Design review of a minibinder against a Nitrospira cupin

The target was a cupin type-2 domain-containing protein from Nitrospira, possibly a single domain of it.

Target sequence: MRDSVATFTEASPMAVFDVGAQLESVRLQDPAQAEKDRTVILLKTESLRLIFRSFSEGASLPTHKAPGPITVQVLDGQIEFTAGTRTTPVRKGEVLALESGVPHSVKALSDSAILITVAVRPESS

Starting 66-residue binder: QNFSPSENPDAMEFELFHGPAPYLDIDPEFRRKFYELIRESSKLSDEELRKKYREIFKYLRERYGR

Folding the sequences together gives this model.
């Protein structure tokens, strides 16, 4: 399948993403399709990822680290985000930011969808 | 949690970015493979990406039991 993943070139240094269309696609899925935990990478560059991810209620991401600082914007529903000893709900319309190297986990408190930005740290040598 | 051998490159990358990051700190070979793939990934076809993600996940599974 031809992917919809964007990247930057000299001729195309800007991209606009219709995350509402991604969200609508999840909302309109036949329940029998079981694609509630959908991942779509919207943008890949050497230093940046933009990722759409949906969750069914009760789904989780176990404790992990990202390869750089992140933001998580809740597009629909709500999640519970744990970083270190801190746990907080994050709801539709809210955005969290997390520093590089902080272990974190996510639990969907409802059917939800999030937009993740990862600022990938360059390899240190 | 074990790394899934998914055929969907987006899901495979998500797992790579959000699972084995602790190994970046302690495994220079994995760190090199990871960043090499990041630099190349926007230029690779889906088939090339599947191959590279499968190779990294195989490396991790064999070395760390994941």

The site was a strand surface bearing target Thr39, Ile41, Ile51, Leu61 and Ile116, bordered by Lys44, Arg49 and the loops around Pro67 and Arg121. The binder met it mainly with helices 1 and 2. All structures and binding effects here were computed, and none was tested experimentally.

Each mutant was compared with the reference, the best design up to that point. Residues belong to the binder unless marked as the target's.

1. p.Phe17Trp + p.Asp46Glu. In helix 1, Phe17 lay against target Arg49, Pro67 and Val118; in helix 3, Asp46 sat near the like-charged target Asp3. Computed binding went down. No reliable pose emerged, but the larger indole may have crowded the space at 17.

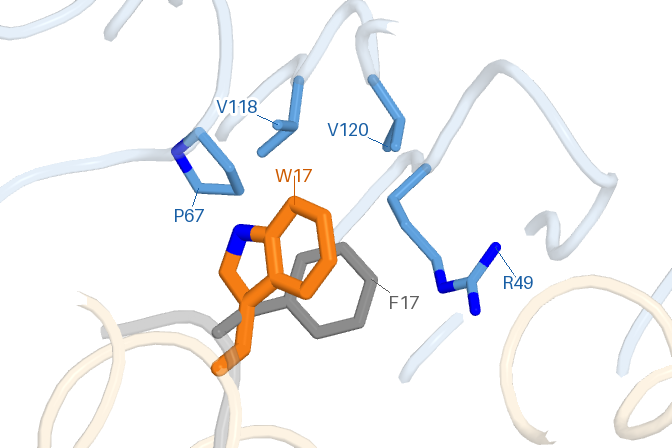
Binder p.Phe17Trp with target Arg49, Pro67, Val118 and Val120, the old side chain gray, the new one orange and the target blue. These views use one predicted model apiece and draw its polar contacts as dashes; a bond that most other predictions lack is treated as absent in the text.

2. p.Ala21Leu + p.Arg39Met. Ala21 in helix 1 touched target Lys65, and Arg39 in helix 2 touched target Glu46. The mutant was expected to be a weaker binder. Its placement was uncertain; either bulk at 21 or the loss of a positive charge beside an acid could have hurt.

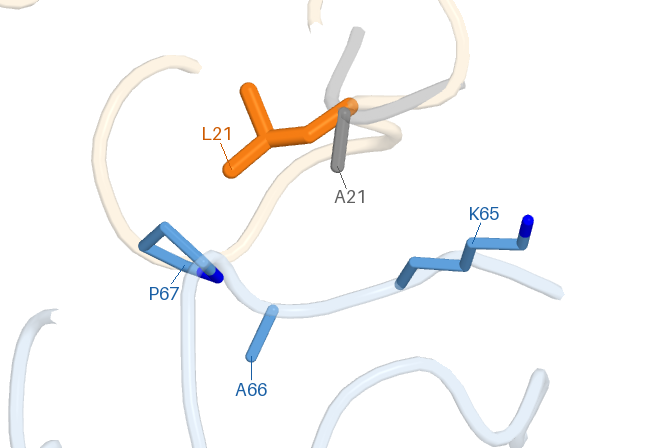
Binder p.Ala21Leu, overlaid on the earlier pose, with target Lys65, Ala66 and Pro67.

3. p.Glu13His + p.Phe34Arg. Glu13 in helix 1 contacted target Ile41 and formed salt bridges with target Lys44 and Arg49, while Phe34 in helix 2 rested on target Pro67. Computed binding fell sharply. The complex could not be modelled with confidence, plausibly because both a charge pairing and a hydrophobic contact had been removed.

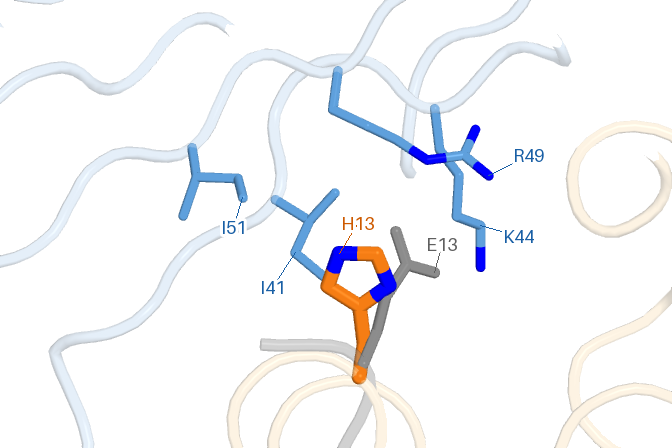
Binder p.Glu13His with target Ile41, Lys44, Arg49 and Ile51.

4. p.Phe17Met + p.Pro22Glu. Phe17 touched target Arg49, Pro67 and Val118; Pro22, also in helix 1, had no lasting contact. Computed binding went up, and this mutant became the reference. Met17 kept all three partners, and Glu22 grazed target Lys65. Ala21 gained target Ala66 and Pro67, and Leu24 also reached that proline, although Asp25 lost its salt bridge to target Lys65. A flexible methionine, the removal of a helical proline, or both may have let the helix settle closer.

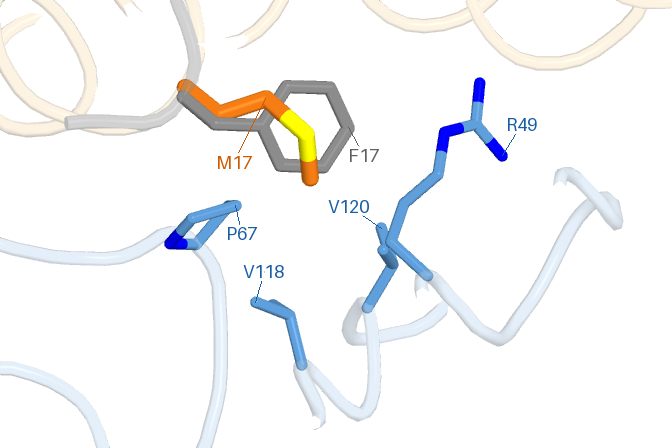
Binder p.Phe17Met with target Arg49, Pro67, Val118 and Val120.

5. p.Tyr35Phe + p.Ile38Phe. In helix 2, Tyr35 hydrogen-bonded to the target Arg121 backbone and lay along target residues 121–123, while Ile38 contacted target Glu46 and Arg49. A weaker binder was predicted. Phe35, lacking the hydroxyl, lost that bond and moved to target Pro67 and Val120; Phe38 added target Ser47 and Val120. Ala21 lost target Ala66 and Pro67, and Asp25 lost a salt bridge to target Arg121. The new hydrophobic contacts apparently did not repay these losses.

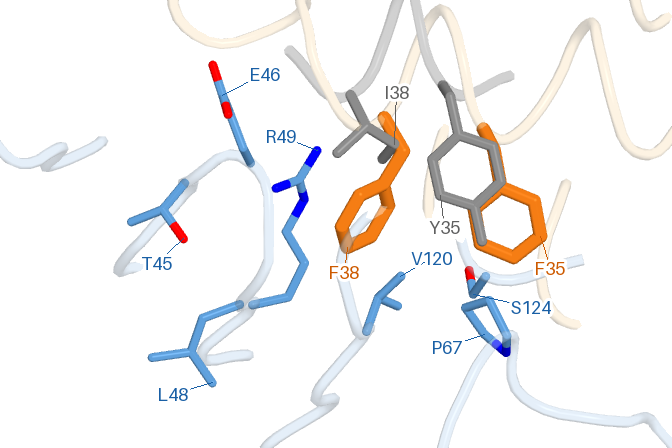
Binder p.Tyr35Phe + p.Ile38Phe with target residues including Glu46, Arg49, Pro67 and Val120.

6. p.Ala11Ser + p.Glu13Gln. Ala11 in helix 1 only brushed target Thr39, whereas Glu13 paired with target Lys44 and Arg49. Computed binding dropped steeply. No trustworthy pose was found. Glutamine keeps glutamate's shape without its charge, making the lost salt bridges a likely cause.

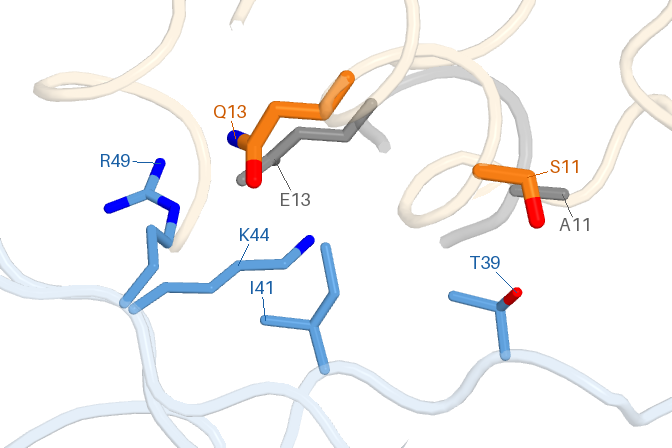
Binder p.Ala11Ser + p.Glu13Gln, overlaid on the earlier pose, with target Thr39, Ile41, Lys44 and Arg49.

7. p.Ser6Tyr + p.His18Ala. Ser6, in a loop, had no regular partner, and His18 in helix 1 leaned on target His64. The mutant was expected to be a stronger binder and became the reference. Tyr6 made no stable contact, but Ala18 kept target His64 and added a backbone hydrogen bond to it. Asn8 bonded to the target Thr39 backbone, Ser41 switched its hydrogen bond from target Arg49 to Lys44, and Met17 lost target Val118. The smaller residue at 18 may have allowed a closer approach, though neither edit was tested alone.

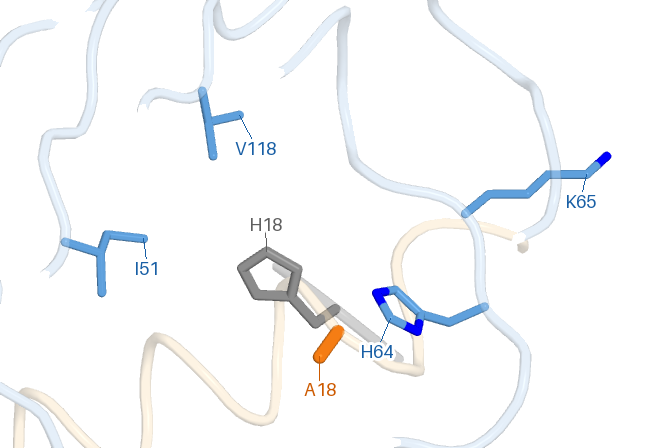
Binder p.His18Ala with target Ile51, His64, Lys65 and Val118.

8. p.Ala11Ser + p.Ala21Ser. Ala11 skimmed target Thr39, and Ala21 sat against target Pro67. Computed binding went far down. The pose was unresolved; a hydroxyl at 21 may have suited the nonpolar proline ring poorly.

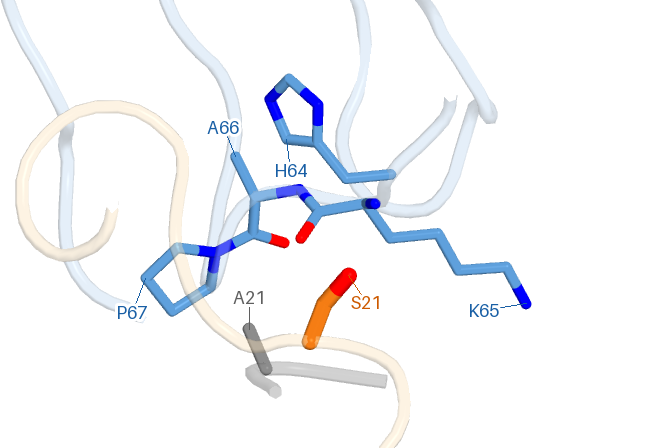
Binder p.Ala21Ser, overlaid on the earlier pose, with target His64, Lys65, Ala66 and Pro67.

9. p.Ala11Ser + p.Ser42Pro. Ala11 lightly touched target Thr39, and Ser42 in helix 2 contacted target Lys44. A much weaker binder was expected. No dependable pose resulted, perhaps because proline, which lacks a backbone NH, disturbed the helix.

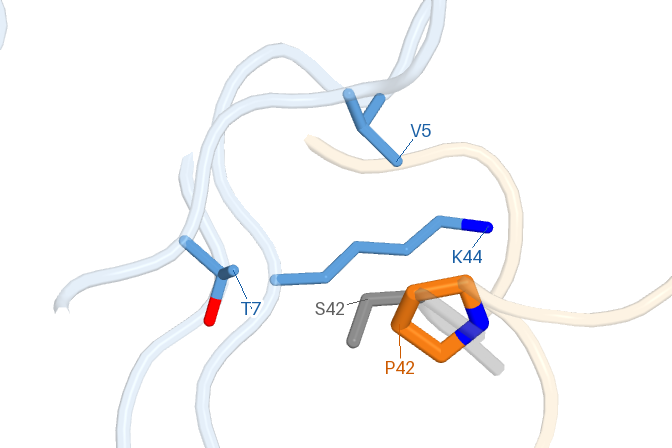
Binder p.Ser42Pro, overlaid on the earlier pose, with target Val5, Thr7 and Lys44.

10. p.Ala21Ser + p.Ser42Pro. The original residues touched target Pro67 and Lys44, respectively. Computed binding decreased greatly. Ser21 traded the proline contact for a hydrogen bond to the target Lys65 backbone, and Pro42 touched target Lys44 and Thr45. Despite some gains, including an Asp25 salt bridge to target Lys65, helix 1 lost three links: Asn8 to target Thr39, Asp10 to target Lys44 and Met17 to target Arg49. That loosening probably outweighed the additions.

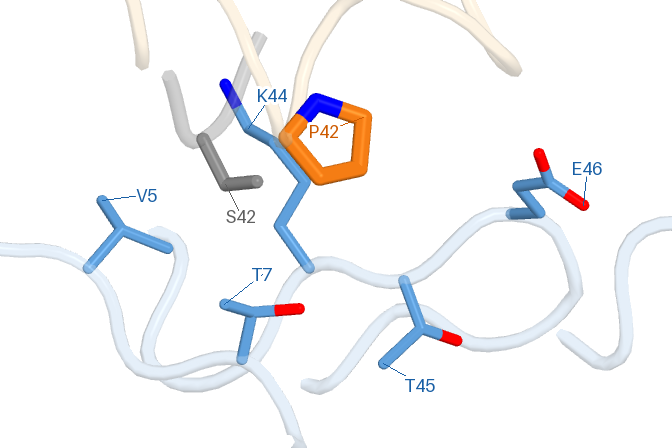
Binder p.Ser42Pro with target residues including Thr7, Lys44 and Thr45.

11. p.Ala18Asp + p.Arg32Glu. Ala18 touched target His64 and bonded to it through the backbone; Arg32 in helix 2 just reached target Glu123. Computed binding went down. Asp18 still touched and hydrogen-bonded to the histidine, while Glu32 had no persistent partner. The contacts explained little, though partly burying a carboxylate or placing an acid near target Glu123 could have been costly.

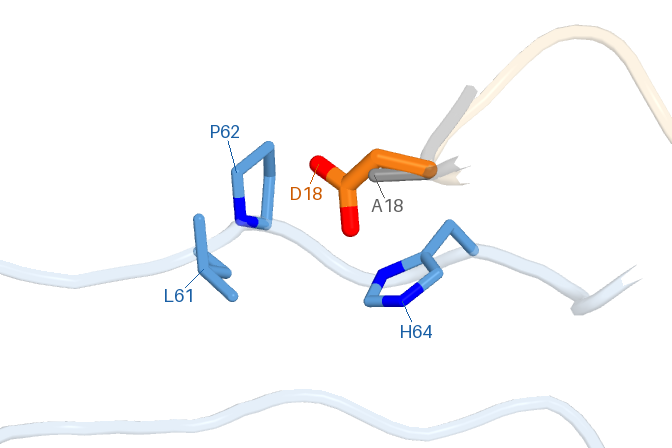
Binder p.Ala18Asp with target Leu61, Pro62 and His64.

12. p.Ala21Leu + p.Ile38Arg. Ala21 met target Pro67, and Ile38 lay against target Glu46 and Arg49, with a backbone hydrogen bond to the latter. The mutant was expected to be a far weaker binder. It could not be placed reliably. Leucine may have been too large, and Arg38 may have repelled target Arg49.

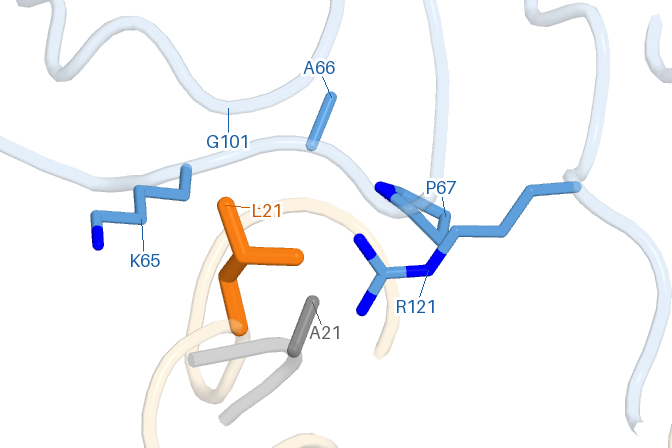
Binder p.Ala21Leu, overlaid on the earlier pose, with target residues including Lys65, Ala66, Pro67 and Arg121.

13. p.Phe14Ile + p.Ala18Ser. Phe14 in helix 1 spanned target Thr39, Ile51, Arg53, Leu61 and Ile116, and Ala18 adjoined target His64. Computed binding fell heavily. Ile14 reached only target Ile41 and Ile51, Ser18 lacked the backbone hydrogen bond, and Arg31 lost its bonds to the target Pro122 and Glu123 backbone. The shorter, branched isoleucine probably underfilled the hydrophobic patch.

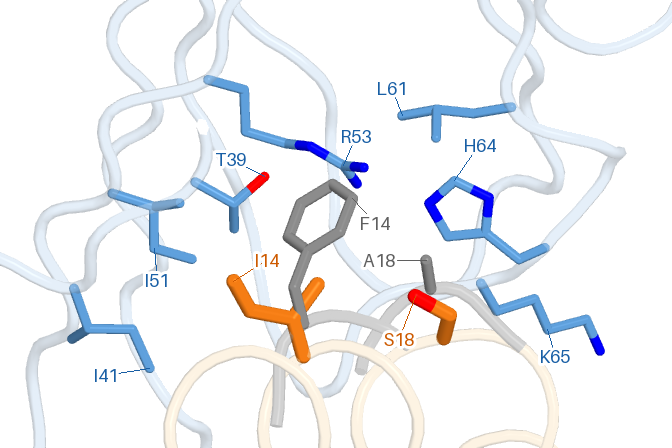
Binder p.Phe14Ile + p.Ala18Ser with target residues including Ile41, Ile51, Leu61 and His64.

14. p.Glu22Gln + p.Arg32Met. Glu22 and Arg32 made only glancing contact with target Lys65 and Glu123, respectively. The prediction was a much weaker binder. No convincing pose emerged. Such slight contacts did not explain the size of the drop, although each edit removed a charge complementary to its neighbor.

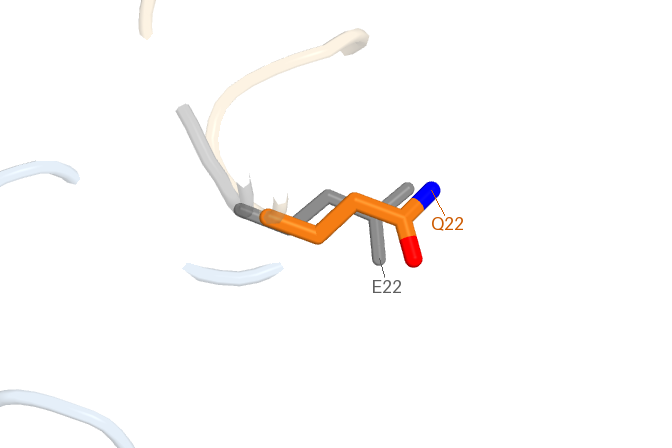
Binder p.Glu22Gln, overlaid on the earlier pose, with no target residue near enough to draw.

15. p.Tyr35Asn + p.Arg39His. Tyr35 bonded to the target Arg121 backbone and touched target Pro122 and Glu123; Arg39 contacted target Glu46 and formed a salt bridge with target Glu123. Computed binding went down markedly. The binder shifted, leaving Asn35 touching only target Glu123, while His39 took over the backbone bond but made no salt bridge. Helix 1 lost the same links as in mutant 10, which suggested that the shorter side chains reached this loop at a cost elsewhere.

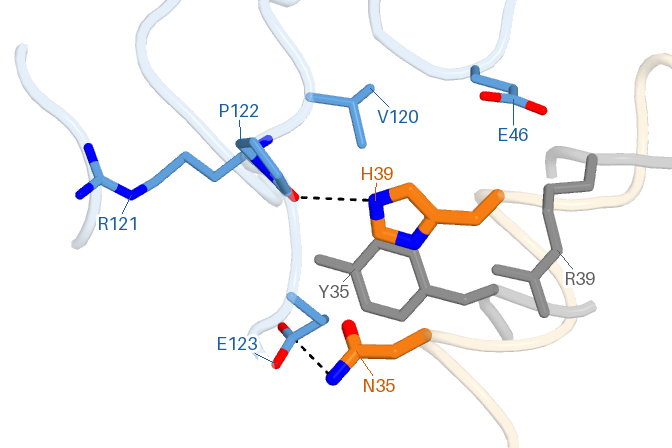
Binder p.Tyr35Asn + p.Arg39His with target Glu46, Val120, Arg121, Pro122 and Glu123.

16. p.Ala11Leu + p.Arg31Lys. Ala11 brushed target Thr39. Arg31 in helix 2, though close to the like-charged target Arg121, hydrogen-bonded to the target Pro122 and Glu123 backbone. Computed binding declined steeply. The pose was uncertain; leucine may have crowded position 11, or lysine may have failed to reproduce the guanidinium group's bonds.

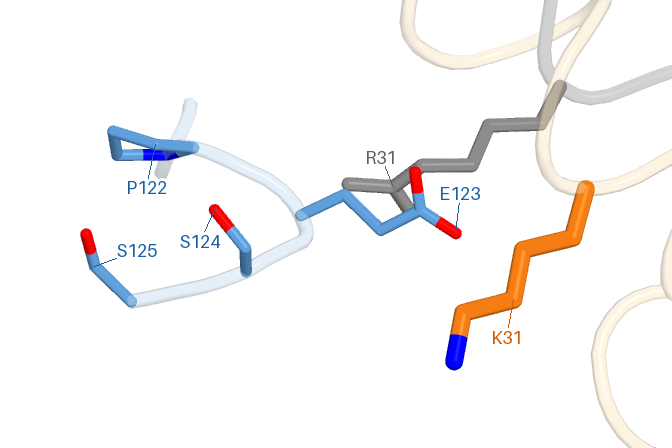
Binder p.Arg31Lys with target Pro122, Glu123, Ser124 and Ser125.

17. p.Asp25Arg + p.Ile38Ala. Asp25, in a loop, formed a salt bridge with target Arg121, and Ile38 contacted target Glu46 and Arg49. This was expected to be a far weaker binder. No reliable complex was obtained. The charge reversal likely turned attraction into repulsion, and alanine may have left a gap.

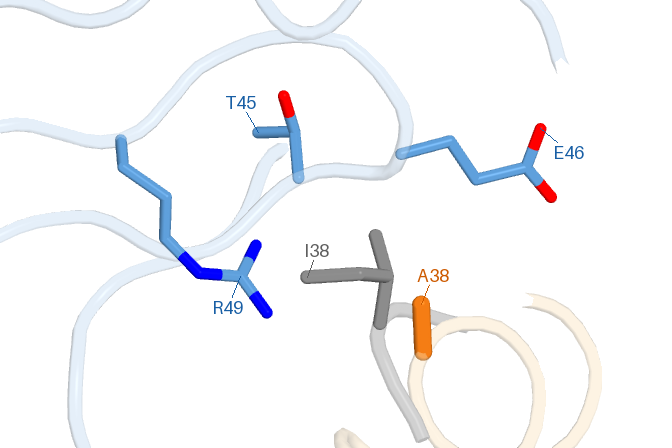
Binder p.Ile38Ala, overlaid on the earlier pose, with target Thr45, Glu46 and Arg49.

18. p.Ala11Ser + p.Pro20Gly. Ala11 grazed target Thr39, and Pro20 in helix 1 had no consistent contact. Computed binding went up, making this the reference. Ser11 lightly touched target Lys36 and Thr39, and Gly20 found no partner. Ala21 gained target Lys65, while Phe14 lost target Arg53 and Ala18 lost its backbone bond. These changes did not clearly explain the gain, though removing proline may have relaxed the helix. The earlier Ser11 mutants may therefore have suffered from their other edits, unless Gly20 compensated here.

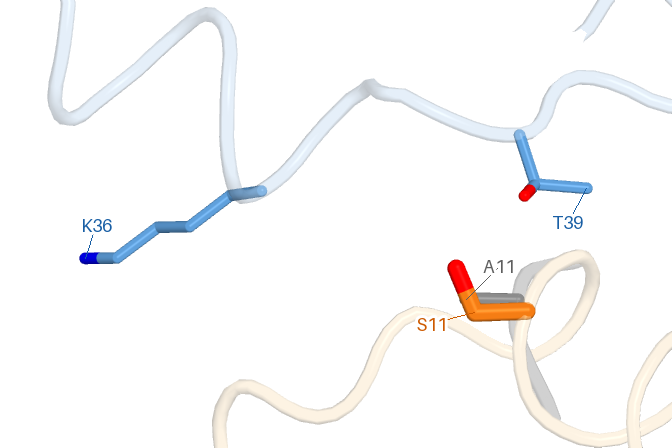
Binder p.Ala11Ser with target Lys36 and Thr39.

19. p.Ala18Asn + p.Ala21Ser. Ala18 touched target His64, and Ala21 nestled against target Lys65, Ala66 and Pro67. Computed binding dropped sharply. The pose was not resolved, but larger, polar side chains plausibly fitted this loop less well.

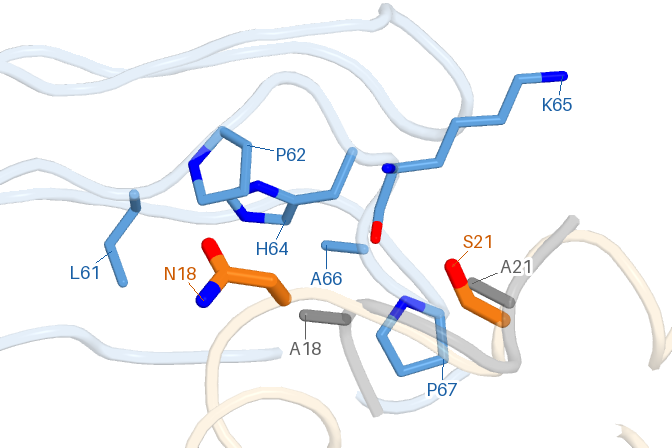
Binder p.Ala18Asn + p.Ala21Ser, overlaid on the earlier pose, with target residues including His64, Lys65, Ala66 and Pro67.

The best design was mutant 18, carrying p.Ser6Tyr + p.Ala11Ser + p.Phe17Met + p.His18Ala + p.Pro20Gly + p.Pro22Glu. It had a confidently modelled interface and was expected to be a far stronger binder than the start.

Final sequence: QNFSPYENPDSMEFELMAGGAEYLDIDPEFRRKFYELIRESSKLSDEELRKKYREIFKYLRERYGR

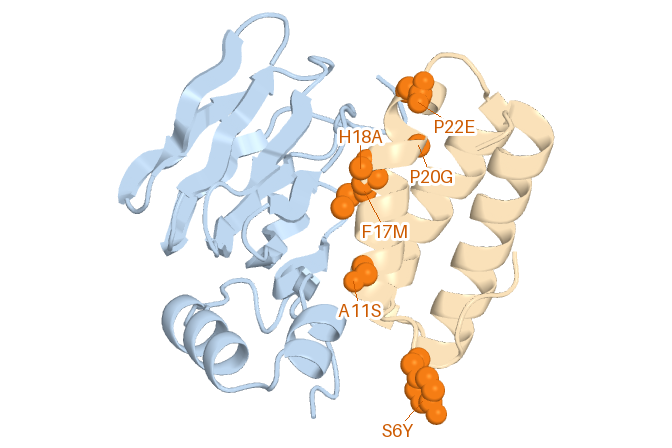
The whole final complex, with the target pale blue, the binder pale orange and side chains that differ from the start as orange spheres.

Because edits always came in pairs, the preferences at single positions remained inferences. On helix 1, the predictions favored aromatic Phe14 on the target's hydrophobic strand patch, flexible Met17 between target Arg49 and Pro67, and alanines at 18 and 21 against the target's 64–67 loop. They favored acids at 10, 13 and 25, facing target Lys44, Arg49 and Arg121, respectively. On helix 2, they favored Arg31, Tyr35 and Arg39 for long polar reach to target residues 121–123, with hydrophobic Phe34 on target Pro67 and mid-sized Ile38 beside target Glu46 and Arg49.

The changes to avoid, on the same predictions, were neutralizing Glu13, reversing Asp25, placing bulky or polar side chains at 18 or 21, enlarging 11 to leucine or 17 to tryptophan, and introducing proline at 42. By contrast, both mutants that removed a proline from helix 1 raised computed binding.